Client: The target is the chromosome partition protein Smc from Cyanophyceae, possibly just one domain of it: MQDADMFILPSYYENFGIAVAEAMATGTPVIISEGVYIWPDVKNYDAGWVTTLDVDALTQAIETAILSPEIREERGKNAYQLVKDKYSWSAIAQQVIEAYHNLNN

The starting design is an 80-residue minibinder: DDERDDDDDGEIAFEIRIRKKPDADIDDEEFEEQIDELLEKHGGNPIVKFFAQVAKRLMKKGIPRSLIADFIAFIKEQLS

Folding the sequences together gives this model.
């Protein structure tokens, strides 16, 4: 099991964010931007922090996460639950299949 | 995502894990100088500029130096 406190992906654009889902599957809370497609689910499950791509905004999100170990633990549990509820094998496989079809056009 | 190995251009994405090491022995002044040097050498790269500024802000807020060092190491890795 990986020994990570948080996973951060402040991308301008990301289709599904498979790396984010993999981090959440380990119970790791995430810090992501609104450029990551699954950000509404992360926000709705309270599975991490959703921030804009701004120096001040990202700094504040990281600081809050670092200084709040109880919140990190709780949001990590929420992140695991989100993956379990919505990012099942079939849902993830469907996203990979769709990406494959787009590459072949 | 396997496709990222060959197509890093045009997309800003990175993975940071911030509790890998104990606190570093570098004092705050030396650490700030390392960040300033990074900005001087690579400040024309918008990714470097963005994350170096984040690192400086975190340091000013008293975030443990080991965590900031991991962040800087990640930035340097993106430059290689």
């Amino acid at each position: 099991m990986q020994d990570a406190d948080m996973f951060i992906l402040p991308s301008y654009y990301e289709n599904f964010g498979i790396a984010v889902a993999e981090a959440m599957a380990t119970g790791t809370p995430v810090i992501i931007s609104e450029g990551v497609y699954i950000w509404p689910d992360v926000k709705n499950y309270d599975a991490g922090w959703v921030t804009t791509l701004d120096v001040d905004a990202l700094t504040q999100a990281i600081e809050t996460a670092i200084l709040s170990p109880e919140i990190r633990e709780e949001r990590g549990k929420n992140a695991y639950q989100l993956v379990k509820d919505k990012y099942s094998w079939s849902a993830i496989a469907q996203q990979v299949i769709e990406a494959y079809h787009n590459l072949n056009n | 995502d396997d496709e990222r190995d060959d197509d890093d251009d045009g997309e800003i994405a990175f993975e940071i894990r911030i509790r890998k090491k104990p606190d570093a022995d570098i004092d705050d002044e030396e650490f700030e100088e390392q960040i300033d040097e990074l900005l001087e050498k690579h400040g024309g790269n918008p990714i470097v500029k963005f994350f170096a500024q984040v690192a400086k802000r975190l340091m000013k807020k008293g975030i443990p130096r080991s965590l900031i060092a991991d962040f800087i190491a990640f930035i340097k890795e993106q430059l290689s």

What is the site like?

Consultant: It includes a target strand from Asp5 to Leu9, the loops flanking it, and a helical surface running from Val55 to Ile66. All structures and outcomes here are computed rather than measured, with each effect judged by comparing scores of predicted interfaces. The starting design has no reliable placement on the target.

Client: What does the binder mutant E11F/L58Q do?

Consultant: It ranks lower than the start, which remains the working design. A loop acid becomes aromatic and a helix 2 leucine becomes polar, but neither design docks convincingly, so contacts cannot explain the difference.

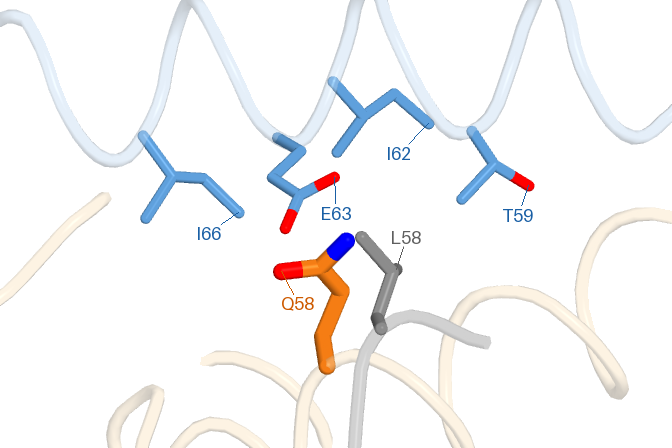
Binder edit L58Q, with the old side chain gray, the new one orange, and target Thr59, Ile62, Glu63 and Ile66 blue. Only one of the repeated predictions is pictured each time, with dashes for its possible hydrogen bonds; the description keeps to bonds found in a majority of the models.

Client: And P46K/F50L, both in helix 2?

Consultant: It ranks higher and becomes the working design. A credible pose appears, with binder Lys46 against target Tyr12 and binder Leu50 among target Leu53, Asp54, Val55 and Leu58. Removing proline may steady the helix, and leucine may fit where a ring cannot, but their effects are not separated.

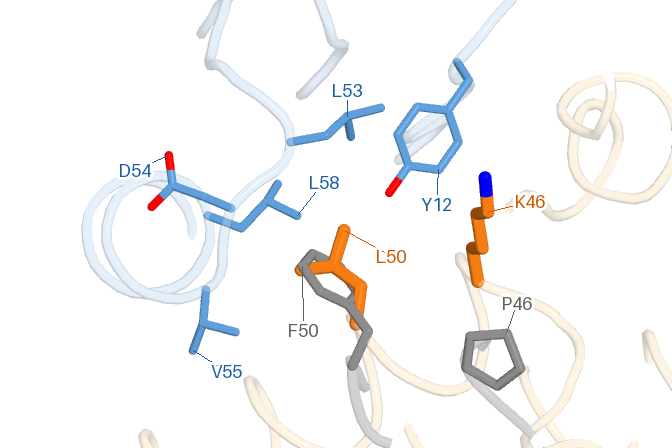
F50L and P46K, with target Tyr12, Leu53, Asp54, Val55 and Leu58.

Client: How does R57T/I63H fare?

Consultant: It is inferior by the score. In helix 2, binder Thr57 still touches target Thr59 but loses arginine's contact with Val55 and salt bridge to Asp56. Binder loop residue His63 hydrogen-bonds to target Glu63 but gives up Ile66, possibly a poor trade for nonpolar packing.

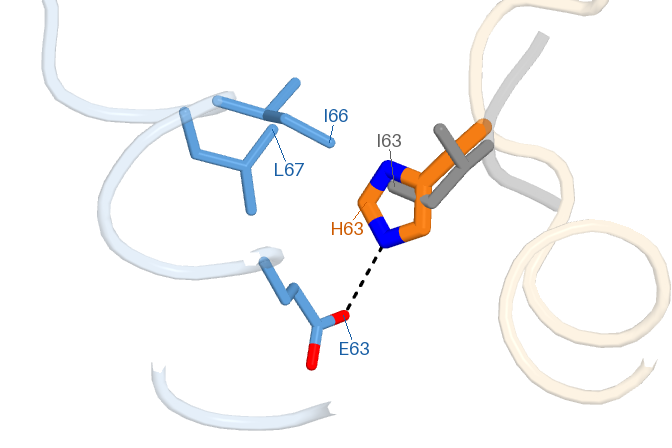
I63H, with target Glu63, Ile66 and Leu67.

Client: What about K46L/L50I?

Consultant: This mutant ranks lower. Binder position 46 meets target Tyr12 either way, whereas binder Ile50 keeps only target Val55 from leucine's patch. Branching nearer the backbone may limit its reach, though either edit could contribute.

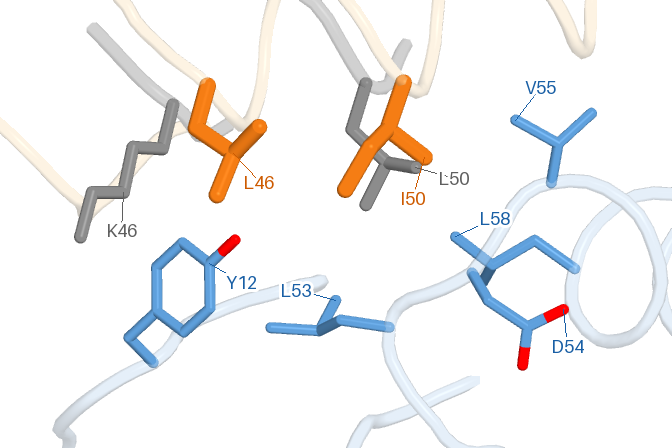
L50I and K46L, with target Tyr12, Leu53, Asp54, Val55 and Leu58.

Client: And F14I alone, in the binder's strand?

Consultant: It is superior by the score and is carried forward. The backbone hydrogen bond to target Ile8 stays, while the ring's packing against target Ile8 and Pro10 goes. The contacts do not explain the gain; isoleucine's preference for strands might.

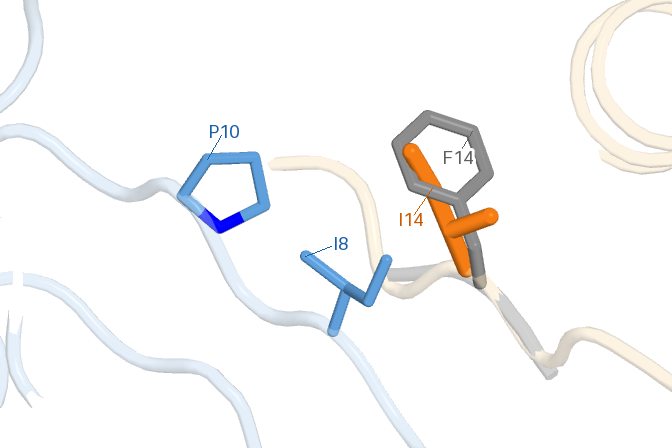
F14I, with target Ile8 and Pro10.

Client: What comes of I18K/V54G?

Consultant: It ranks far lower, and the pose becomes unreliable. Binder loop residue Ile18 otherwise lies against target Met6, Ile66 and Arg72, and binder Val54 against target Val55 and Leu58. Lysine would bring positive charge near that arginine, while glycine removes packing and may loosen helix 2.

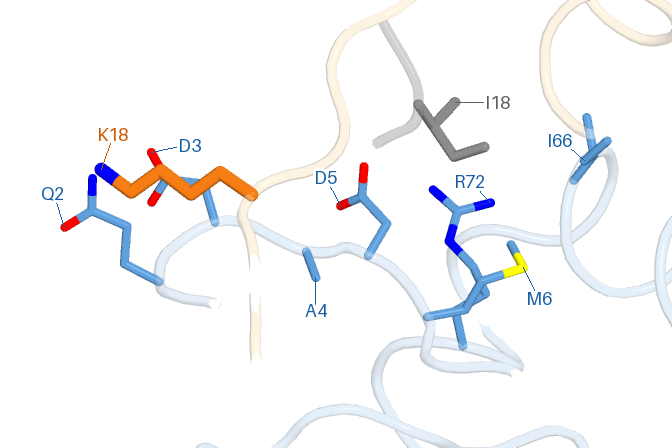
I18K laid onto the earlier design's pose, with target Gln2, Asp3, Ala4, Asp5, Met6, Ile66 and Arg72.

Client: How about I16Y/I18M/L50N?

Consultant: It ranks lower. In the binder's strand, Tyr16 trades target Ile8 for Ile66, and both it and Met18 gain backbone hydrogen bonds to target Asp5. Binder Asn50 bonds to the backbone of target Leu53 but packs only against Val55. The added bonds perhaps fail to repay the lost nonpolar contact.

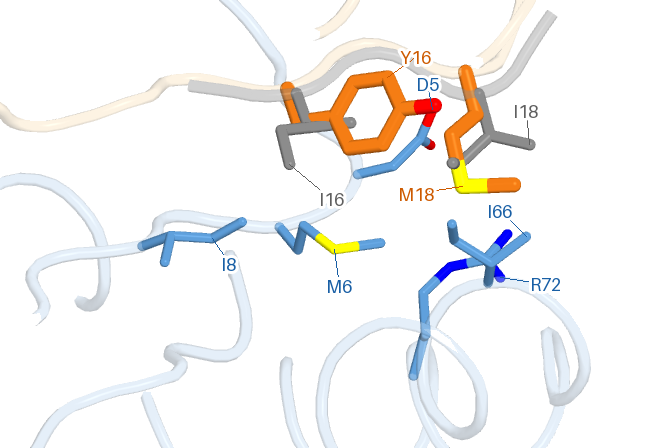
I18M and I16Y, with target Asp5, Met6, Ile8, Ile66 and Arg72.

Client: And E15V/V54L?

Consultant: It is far inferior by the score, with no dependable docking. Binder strand residue Glu15 only grazes target Met6 and Phe7, while binder Val54 sits directly against the target helix. Leucine may be too bulky there, but the strand edit cannot be ruled out.

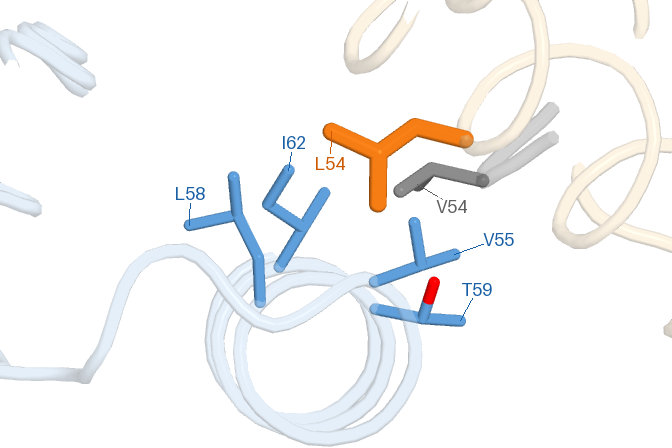
V54L, with target Val55, Leu58, Thr59 and Ile62.

Client: What happens with A13Q/I16E/K46E?

Consultant: It ranks far lower and cannot be placed with confidence. In the working design, Ala13, Ile16 and Lys46 meet target Phe7, Met6 with Ile8, and Tyr12, respectively. Putting a charge against the nonpolar methionine and isoleucine is one plausible cause.

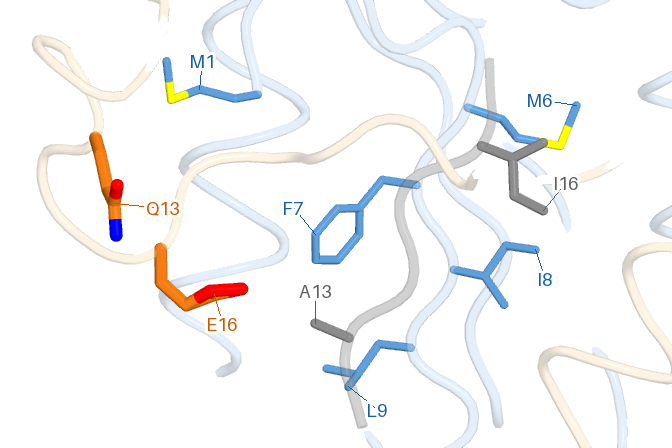
I16E and A13Q laid onto the earlier design's pose, with target Met1, Met6, Phe7, Ile8 and Leu9.

Client: What about I47M/A55L/R57K, all in helix 2?

Consultant: It ranks higher, and all three join the working design. Binder Met47 keeps target Pro10 and Tyr12, binder Lys57 keeps the salt bridge to target Asp56 but leaves Thr59, and binder position 55 still has no lasting contact. Elsewhere, binder Arg17 gains target Asp3 and binder Phe71 gains target Ile8, while binder Ile16 and Leu50 lose some packing. This suggests a resettling that no single edit can claim.

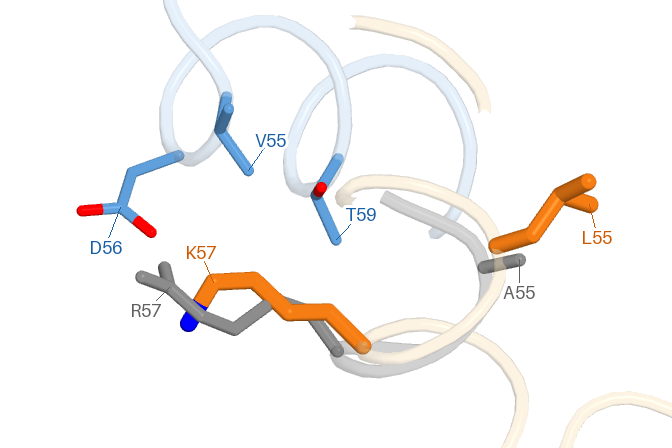
R57K and A55L, with target Val55, Asp56 and Thr59.

Client: And F71M, in helix 3?

Consultant: It ranks about level, so the binder keeps Phe71. Methionine loses the ring's contacts with target Ile8 and Ile62, but binder Ile16 regains target Ile8, which may compensate.

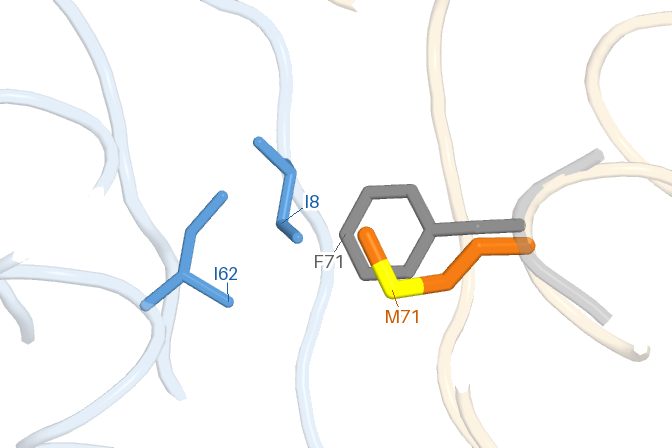
F71M, with target Ile8 and Ile62.

Client: What does the charge reversal K57E do?

Consultant: The score is essentially unchanged, and Lys57 stays. Glutamate touches target Thr59 in place of Val55 and forms no salt bridge with Asp56, so that bridge appears dispensable.

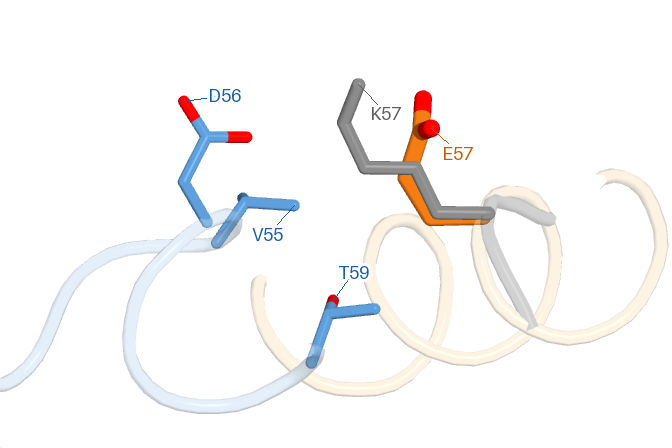
K57E, with target Val55, Asp56 and Thr59.

Client: How does I16M/F51V/Q53I compare?

Consultant: It is inferior by the score. Binder Met16 reaches target Ile66, but both it and binder Ile18 lose backbone bonds to target Asp5. In binder helix 2, Val51 loses target Pro10, while position 53 keeps target Val55. Weaker strand pairing or the missing ring could be responsible.

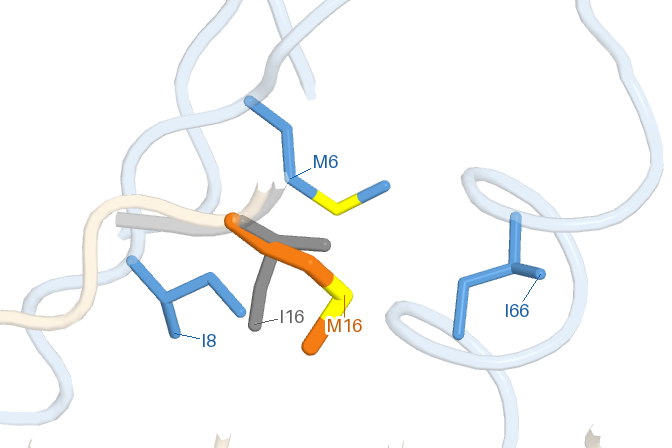
I16M, with target Met6, Ile8 and Ile66.

Client: And V54T/L67I?

Consultant: It roughly ties with the working design and is not adopted. Binder Thr54 keeps target Leu58 and Thr59 but loses Val55, and binder Ile67, in helix 3, retains target Ile66. Threonine resembles valine in shape, so size may matter more at position 54 than strict hydrophobicity.

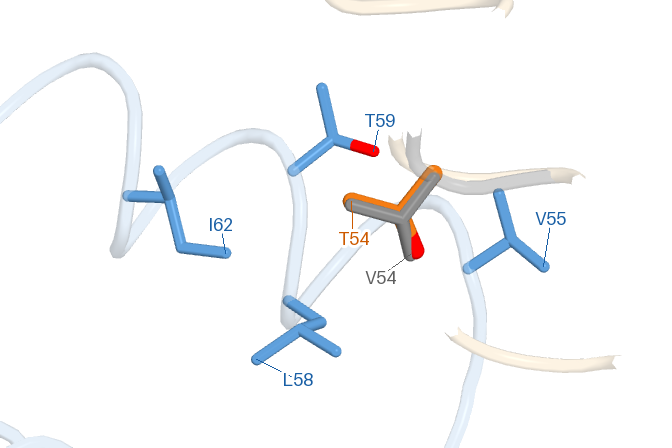
V54T, with target Val55, Leu58, Thr59 and Ile62.

Client: What about I14D/F71Y?

Consultant: It ranks far lower, and the pose moves. Binder Asp14 loses the backbone bond and packing with target Ile8, merely brushing Leu9, Glu14 and Ala19; binder Ile16 now pairs with Ile8 instead. Binder Tyr71 keeps phenylalanine's contacts, so the likelier cause is aspartate, a charged residue poorly suited to strands.

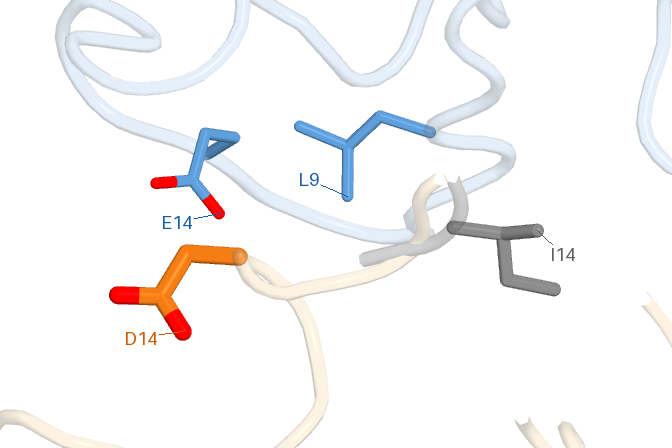
I14D, with the old binder laid onto the new pose and target Leu9 and Glu14 drawn.

Client: How does D9E/K46A/I63Y fare?

Consultant: It is inferior by the score. Binder loop position 9 has no steady contact either way, and binder Ala46 still meets target Tyr12. Binder Tyr63 keeps target Ile66 and adds Leu67 and a hydrogen bond to Glu63, but binder Val54 and Lys61 lose target Thr59. The larger ring may nudge helix 2 away.

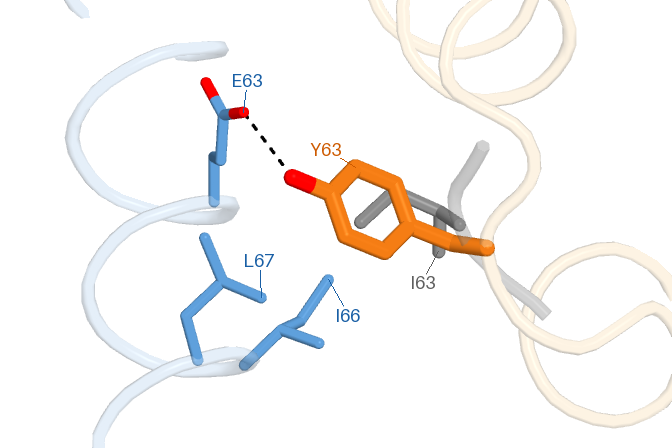
I63Y, with target Glu63, Ile66 and Leu67.

Client: And K49R/A73L/L79V?

Consultant: It ranks higher and becomes the working design. Binder position 49 is in helix 2, and 73 and 79 are in helix 3. None consistently touches the target before or after, so contacts leave the gain unexplained; an effect on the binder's own fold is possible.

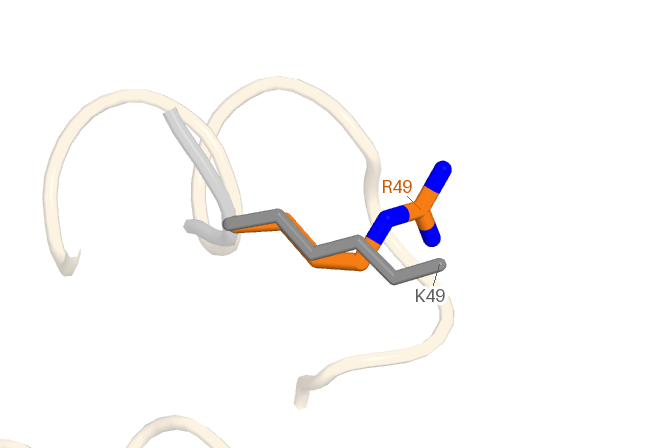
K49R, with no target residue near enough to draw.

Client: What does I16V/I18V/F51L do?

Consultant: It ranks lower. Binder Val16 keeps its backbone bonds and adds target Ile8, but binder Val18 loses target Met6 and Ile66. Binder Leu51 only skims target Pro10 and Leu58, whereas phenylalanine rests against Ile8 and Pro10. Together, the smaller side chains probably underfill the interface.

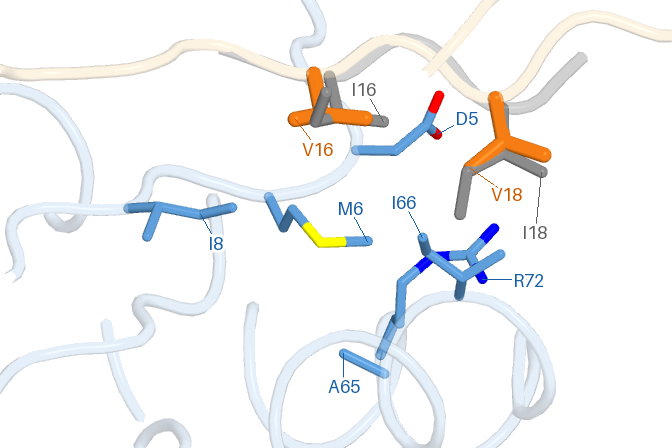
I18V and I16V, with target Asp5, Met6, Ile8, Ala65, Ile66 and Arg72.

Client: Which design is best overall?

Consultant: The one carrying F14I/P46K/I47M/K49R/F50L/A55L/R57K/A73L/L79V, which ranks far higher than the start and has a confident predicted interface: DDERDDDDDGEIAIEIRIRKKPDADIDDEEFEEQIDELLEKHGGNKMVRLFAQVLKKLMKKGIPRSLIADFILFIKEQVS

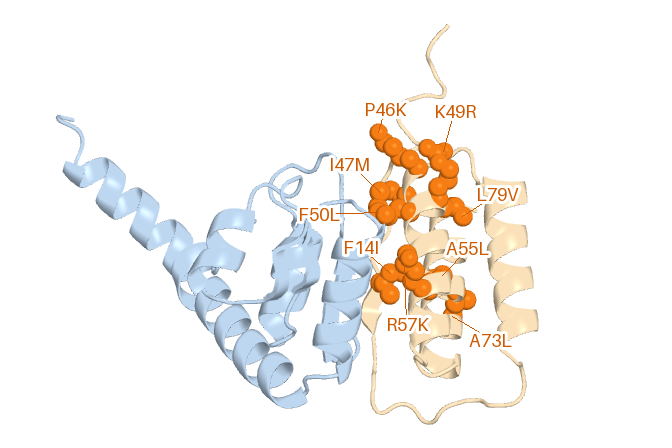
The final complex, with the target pale blue, the binder pale orange, and side chains that differ from the start as orange spheres.

Client: So what does this target want from a binder?

Consultant: The predictions favor a binder strand whose backbone pairs with target Asp5, Met6 and Ile8, with isoleucines at binder positions 14, 16 and 18. Beside it, they favor a nonpolar helix face: binder Met47 and Phe51 over target Pro10, and binder Leu50 and a valine-sized residue 54 over target Val55 and Leu58. Aliphatic side chains at binder 63 and 67 cover target Ile66. Binder Lys57 and Lys61 form salt bridges with target Asp56 and Glu63, though position 57 tolerates charge reversal, much as 71 tolerates methionine.

The predictions disfavor mutants with charge at binder 14, 16 or 18, glycine or leucine at 54, smaller side chains at 51, or polar rings at 63. Those warnings all come from combined edits, so they remain inferences. Overall, the predictions favor preserving strand pairing and snug nonpolar packing over adding side-chain hydrogen bonds.